Researcher: The target is the phage gp6-like head-tail connector protein: MLEKIKLALRIDDDSLDEEIQDSIDAAKADLKLSGVVESKIVETDPLIIRAIKTFCKCEFSTDDKESERYKDSYEMIKNHLTLSIDYTTEVTL

The starting nanobody, numbered sequentially rather than by an antibody scheme, is: QLQLVESGGGLVQAGGSMRLSCAASRNIINYVVGWHRQAPGKQRELVAKIGKNFISYADSVKGRFTISRDNTKNTVYLQMNSLKVEDTAVYYCAAVSTSTLDHYWGQGTQVTVSS

Backbone model:
Amino acid sequence: MLEKIKLALRIDDDSLDEEIQDSIDAAKADLKLSGVVESKIVETDPLIIRAIKTFCKCEFSTDDKESERYKDSYEMIKNHLTLSIDYTTEVTL
Amino acid sequence: QLQLVESGGGLVQAGGSMRLSCAASRNIINYVVGWHRQAPGKQRELVAKIGKNFISYADSVKGRFTISRDNTKNTVYLQMNSLKVEDTAVYYCAAVSTSTLDHYWGQGTQVTVSS
Repeated sequence: MLEKIKLALRIDDDSLDEEIQDSIDAAKADLKLSGVVESKIVETDPLIIRAIKTFCKCEFSTDDKESERYKDSYEMIKNHLTLSIDYTTEVTL
Repeated sequence: QLQLVESGGGLVQAGGSMRLSCAASRNIINYVVGWHRQAPGKQRELVAKIGKNFISYADSVKGRFTISRDNTKNTVYLQMNSLKVEDTAVYYCAAVSTSTLDHYWGQGTQVTVSS
């Protein structure tokens, strides 16, 4: 995950690795707070990857208009996830 | 273990203001903290959340509610202005650890908005 986010942010050194990992961890916590079940917050799911990527782009943006655009996009992806039974319920069968 | 204790609820007239507090048993800098509410017969809904670098609101409360955090007091606040009867609910503080994804809930505080 870290390397995918570094590519998306166009960061090619390790100086921000800890801050980027903190942002990845915050995105997962936000998804869970919002109703996405922990078992569905997996780094191989394309929708989860896109949500985390968009969240990190919002946090690392230095332009307020760009940051607000990423915030709106993240909320749209998150709203999609939280309305899906596939992401809000544990499969026990 | 993280303990969350809500306070500040009660009865208020429509158009009034109220401030809720969520006191945590330890530092909450590495948590995403949110306020949920549940009205009788309705599903619990997230109304506001705060993380290290982000704040978000449900559309139904945007512009009326303000979430804030005081890390020196380990406390998250919800300032509720321009209250409406439909804001009547039990308000729950919730937190998710960014390191473990452990999820914690307070016991809730009643907010009643009278016309």

Modeller: All structures and changes in binding discussed here are computed, not measured.

Researcher: Is Asp102→Ser, in the binder's CDR3, bad news for binding?

Modeller: Yes, predicted binding is worse. Both side chains only graze target Lys32, so the contacts don't explain the loss, though removing a negative charge near that lysine may matter. The starting design remains the incumbent, the best so far.

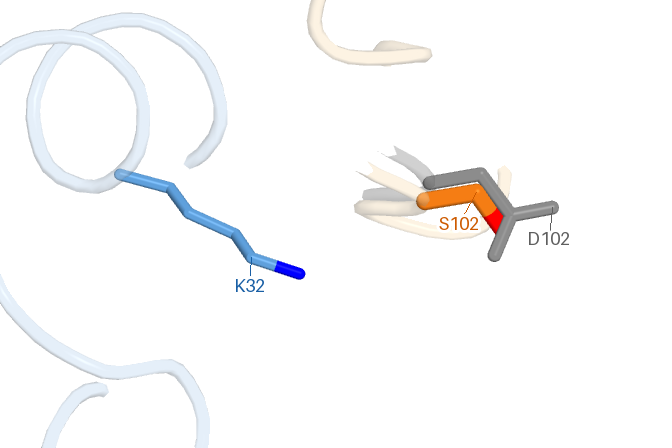
Asp102→Ser beside target Lys32, with the old side chain gray, the new one orange and the target residue blue. Throughout, dashed lines are the polar contacts of just the one model drawn; the discussion ignores those that don't recur across predictions.

Researcher: Any binding benefit from Leu101→Asp in CDR3?

Modeller: None, it's a large predicted liability. Binder Leu101 rests against target Lys28, Ala29 and Glu38, and its backbone hydrogen-bonds to target Lys32. The mutant has no reliable docked position. Aspartate probably sacrifices nonpolar packing while bringing a like charge toward target Glu38.

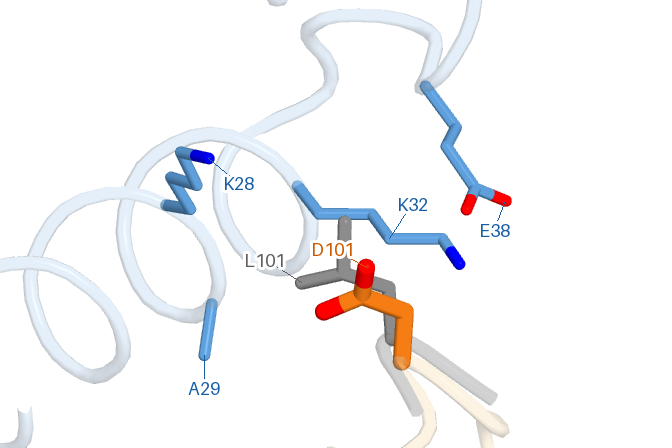
Leu101→Asp with target Lys28, Ala29, Lys32 and Glu38.

Researcher: Is the CDR3 mutant Val96→Ile worse at binding than the incumbent?

Modeller: Yes, it is predicted to be far worse. Binder Val96 sits against Ala29, Lys32 and Leu33 on a target helix, whereas the mutant cannot be placed with confidence. Isoleucine keeps valine's branching and adds just one carbon, which suggests there is very little spare room.

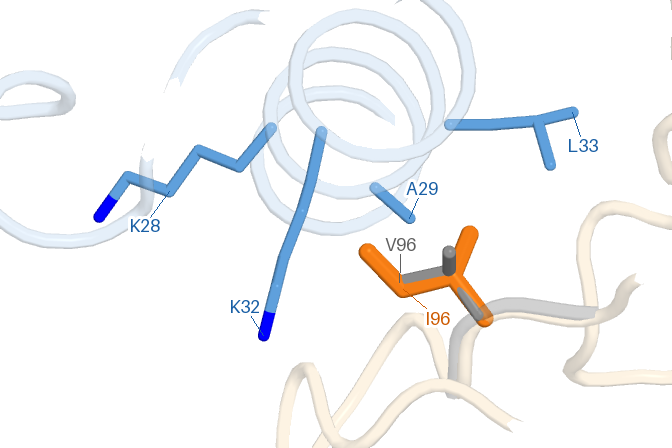
Val96→Ile laid onto the incumbent's pose, with target Lys28, Ala29, Lys32 and Leu33.

Researcher: Verdict on Val96→Leu?

Modeller: Strongly detrimental in the prediction. Valine's fit against target Ala29, Lys32 and Leu33 gives way to an uncertain complex. Leucine branches farther from the backbone than isoleucine yet also fares badly, so their shared extra bulk is the likelier problem.

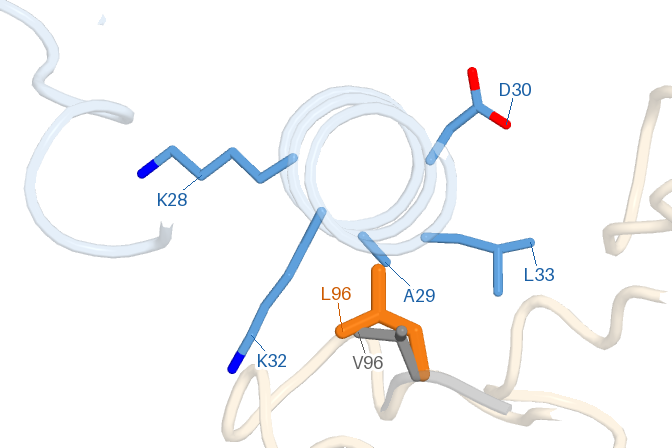
Val96→Leu overlaid on the incumbent's pose, near target Ala29, Asp30, Lys32 and Leu33.

Researcher: Is the CDR2 mutant with Asn53→Asp and Phe54→Lys better, worse or the same?

Modeller: Far worse, as modelled. Binder Asn53 only brushes target Glu59, while binder Phe54 lies against target Asp30 and Phe55. No convincing arrangement emerges for the mutant. The aspartate may repel that glutamate, and lysine may be a poor replacement for the ring, but their effects can't be separated.

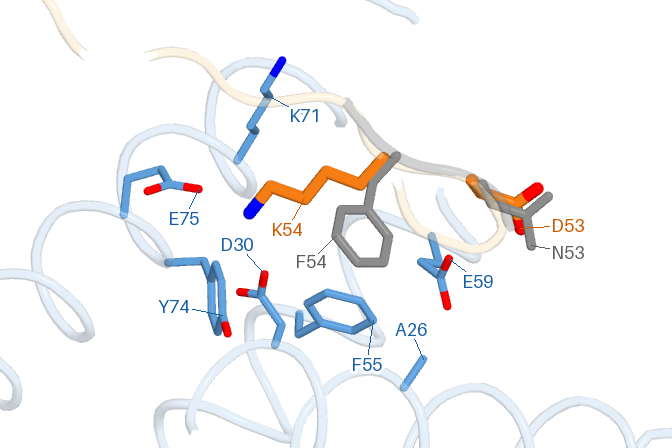
Asn53→Asp and Phe54→Lys laid onto the incumbent's pose, with target residues including Asp30, Phe55 and Glu59.

Researcher: Evaluate Gly34→Met in CDR1 together with Phe54→Leu in CDR2.

Modeller: The mutant is expected to underperform the incumbent badly. Binder Gly34 has a glancing contact with target Leu33, and binder Phe54 meets target Asp30 and Phe55. With both replaced, the binding geometry is unresolved. Methionine could crowd a spot where glycine has no side chain, though losing the aromatic ring could also contribute.

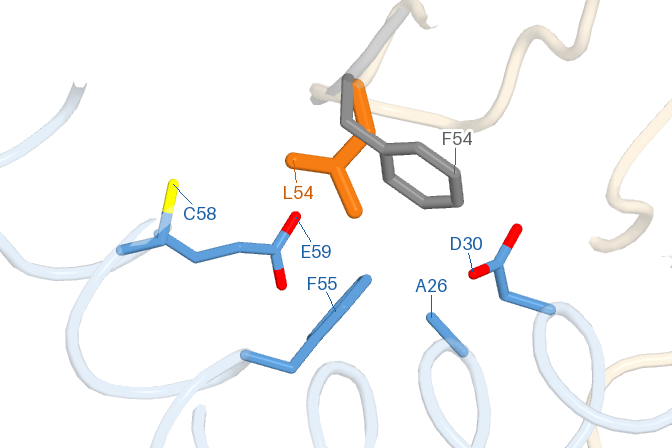
Phe54→Leu overlaid on the incumbent's pose, with target Ala26, Asp30, Phe55, Cys58 and Glu59.

Researcher: Is Val96→Phe bad news for the binder?

Modeller: Yes, very bad news for predicted binding. Where valine nestles against target Ala29, Lys32 and Leu33, phenylalanine yields no dependable complex. All three larger hydrophobic residues lose heavily here, which points to a size limit.

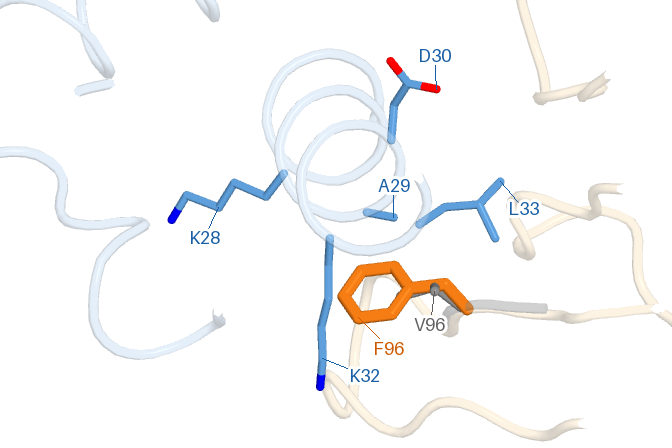
Val96→Phe laid onto the incumbent's pose, near target Ala29, Lys32 and Leu33.

Researcher: Any binding benefit from Asn53→Leu with Phe54→Leu?

Modeller: None, the pair is a predicted liability. The binder docks differently. Its residue 53 goes from skimming target Glu59 to lying against target Phe55, Cys58, Lys71 and Tyr74. Its residue 54 keeps target Phe55 but exchanges target Asp30 for Asp22, Ser23 and Ala26. Both leucines form backbone hydrogen bonds to target Glu59. These local gains don't account for the loss, so perhaps the shifted arrangement suits the rest of the binder less well.

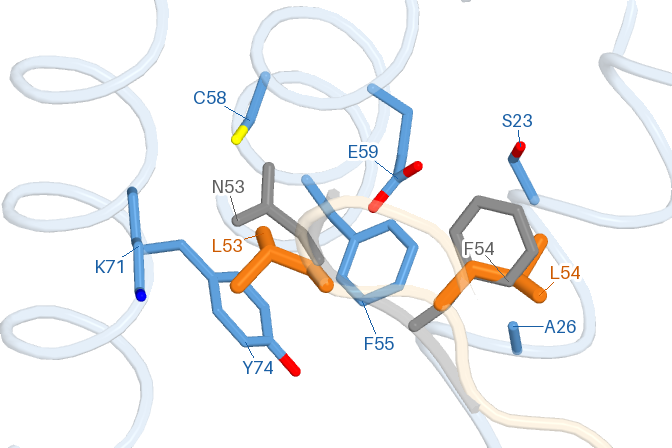
Asn53→Leu and Phe54→Leu, with the old binder laid onto the new pose, near target Ala26, Phe55, Glu59 and Tyr74.

Researcher: Is the mutant pairing Asn53→Leu with His103→Gln, in CDR3, worse than the incumbent?

Modeller: No, it is predicted to be about equivalent, and the incumbent stays. Binder Leu53 leans on target Glu59 more fully than asparagine does. Binder His103 packs against target Lys32, whereas glutamine only grazes that lysine and target Leu33. A gain and a loss may cancel, or neither substitution may matter much.

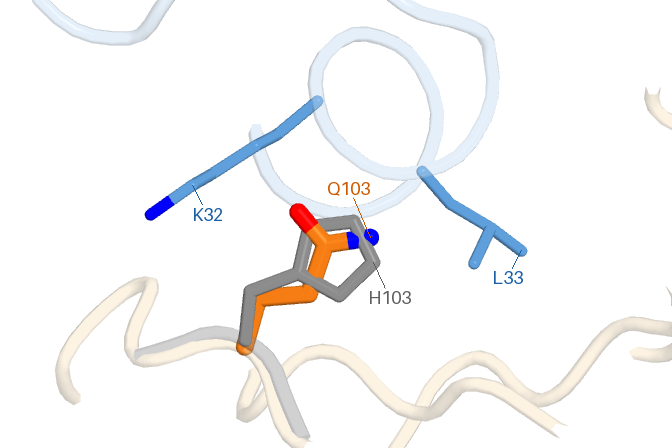
His103→Gln with target Lys32 and Leu33.

Researcher: Verdict on Thr100→His in CDR3?

Modeller: Highly detrimental, by the prediction. Binder Thr100 scarcely reaches target Glu38, yet the mutant has no trustworthy placement. So slight a contact doesn't explain this; an effect on loop shape is one possibility.

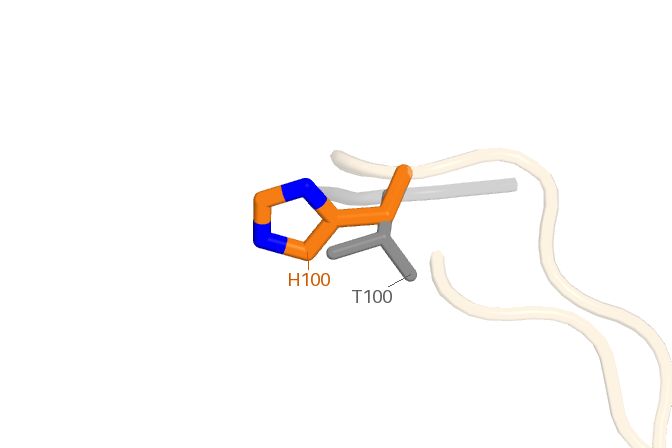
Thr100→His laid onto the incumbent's pose, with no target residue close enough to be drawn.

Researcher: Is Leu101→Lys with His103→Trp better, worse or the same?

Modeller: Much worse in predicted binding. In the incumbent, Leu101 covers target Lys28, Ala29 and Glu38, and His103 meets target Lys32. The mutant's contacts can't be assigned reliably. A positive charge near two target lysines could be unfavorable, as could tryptophan's bulk, but neither is tested alone.

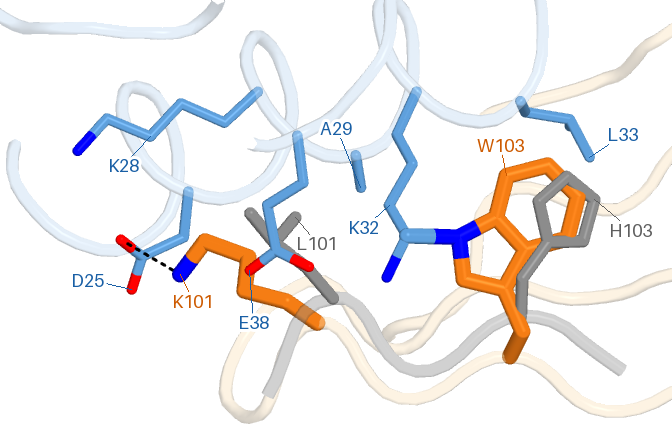
Leu101→Lys and His103→Trp with target residues including Lys28, Ala29, Lys32 and Glu38.

Researcher: Evaluate how Ser56→His in CDR2 affects the binder.

Modeller: It probably underperforms the incumbent by a wide margin. Binder Ser56 lightly touches target Glu75, and with histidine the docking becomes uncertain. The ring may not fit where a small hydroxyl group does, although that faint contact offers little evidence.

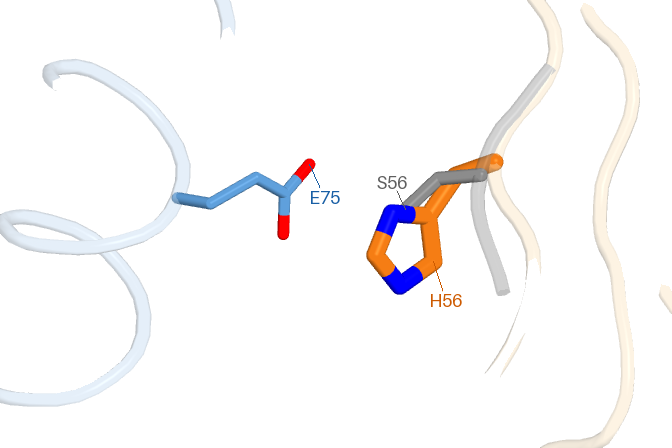
Ser56→His beside target Glu75.

Researcher: Is Ala94→Arg, at the base of CDR3, bad news?

Modeller: Yes, computed binding falls sharply. Binder Ala94 just reaches target Leu33, and the mutant finds no clear seat on the target. A long, charged side chain plausibly fits poorly in a small space beside leucine. The starting design is still the incumbent.

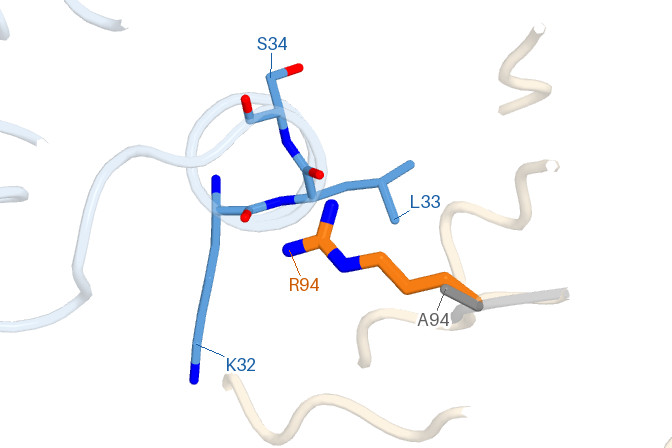
Ala94→Arg overlaid on the incumbent's pose, with target Lys32, Leu33 and Ser34.

Researcher: Any binding benefit from Phe54→Met with Ile55→Thr in CDR2?

Modeller: Yes, a predicted benefit, and this mutant becomes the incumbent. Binder residue 54 keeps target Phe55 and trades target Asp30 for Cys58, a less polar neighbor that may suit flexible, hydrophobic methionine. Binder residue 55 goes from brushing target Lys71 to hydrogen-bonding with it. That bond uses the backbone, so threonine's hydroxyl isn't the direct explanation. Neither substitution can take the credit alone.

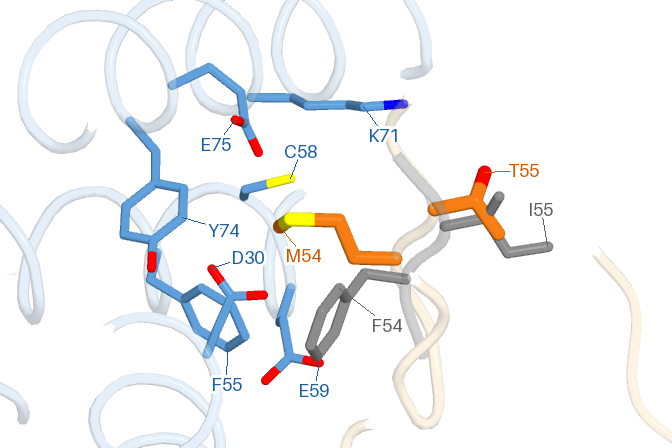
Phe54→Met and Ile55→Thr with target residues including Asp30, Phe55, Cys58 and Lys71.

Researcher: Is the His103→Leu mutant worse at binding than this incumbent?

Modeller: No, it is predicted to be better, and the substitution is carried forward. Binder His103 now packs against target Lys32 and Leu33, while leucine merely skims the lysine. Contact decreases, so it doesn't explain the improvement.

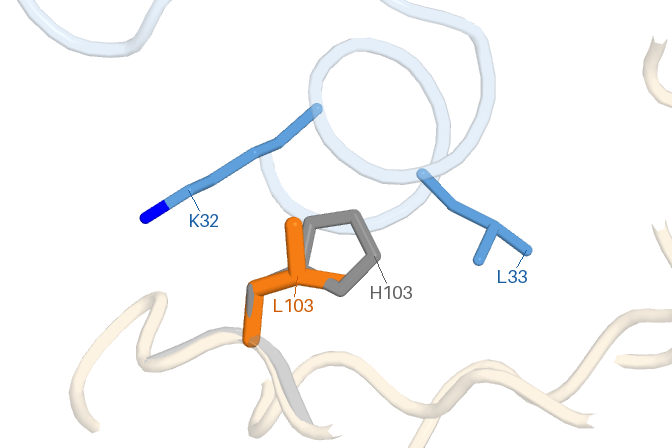
His103→Leu with target Lys32 and Leu33.

Researcher: Verdict on Asn53→Lys?

Modeller: Beneficial in the prediction, so it joins the incumbent. Binder Asn53 at this stage hydrogen-bonds to target Glu59. Lysine bonds to that glutamate's backbone and also lies against the residue. Its length and positive charge may suit this acidic spot, though no salt bridge is modelled.

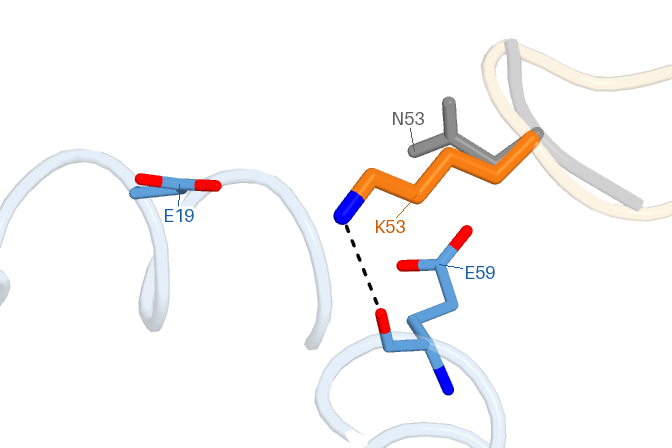
Asn53→Lys with target Glu19 and Glu59.

Researcher: Is the CDR1 mutant Gly34→Asp better, worse or the same?

Modeller: Far worse, as computed, so the incumbent stands. Binder Gly34 is in marginal contact with target Leu33, and the mutant has no well-defined docking. Aspartate may force bulk and charge against that leucine, near the acidic target Asp30. Crowding would also fit the earlier mutant containing methionine here.

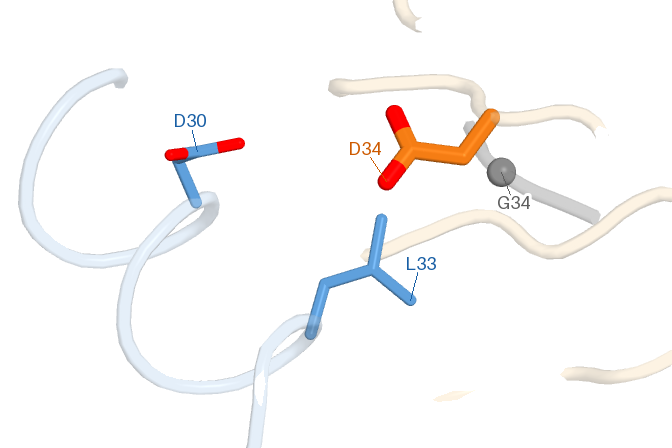
Gly34→Asp with target Asp30 and Leu33.

Researcher: Which design is best overall?

Modeller: The one carrying Asn53→Lys, Phe54→Met, Ile55→Thr and His103→Leu. It is predicted to bind far better than the start, with a confidently modelled interface. Its sequence is: QLQLVESGGGLVQAGGSMRLSCAASRNIINYVVGWHRQAPGKQRELVAKIGKKMTSYADSVKGRFTISRDNTKNTVYLQMNSLKVEDTAVYYCAAVSTSTLDLYWGQGTQVTVSS

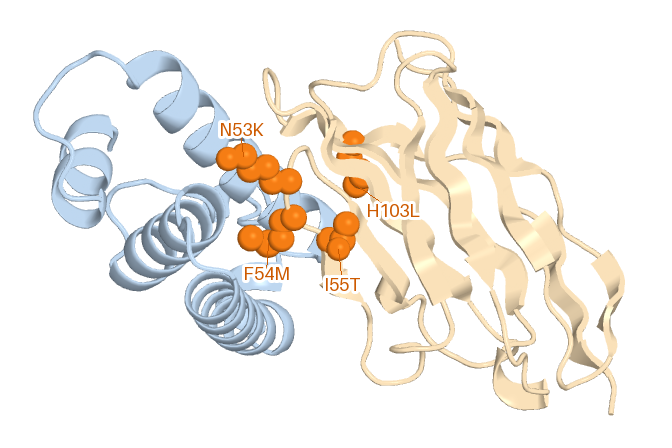
The whole final complex, with the target pale blue, the binder pale orange and side chains that differ from the start as orange spheres.

Researcher: What does this target want from a binder?

Modeller: The predictions favor snug, largely nonpolar packing on the target helix bearing Ala29, Lys32 and Leu33. Binder Val96 and Leu101 supply it, flanked by binder Val32 and Thr98. The framework's His36 and Leu46 also meet target Leu33, with the histidine hydrogen-bonding to its backbone. Binder Lys49 forms salt bridges with target Asp30 and Glu75, despite target Lys78 nearby. Of these binder positions, only 96 and 101 are tested by substitution.

In CDR2, the predictions favor lysine at 53 against target Glu59, and methionine at 54 paired with threonine at 55. In the final complex, the methionine lies among target Phe55, Cys58, Lys71 and Tyr74, the threonine's backbone bonds to that lysine, and the small binder Ser56 hydrogen-bonds to target Glu75. Leucine is favored over histidine at binder position 103, for unclear reasons.

They disfavor enlarging binder Val96, putting charge at 101 or histidine at 100, and adding bulk or charge at binder Gly34, Ser56 or Ala94. A small residue that hardly meets the target may still have no room to grow.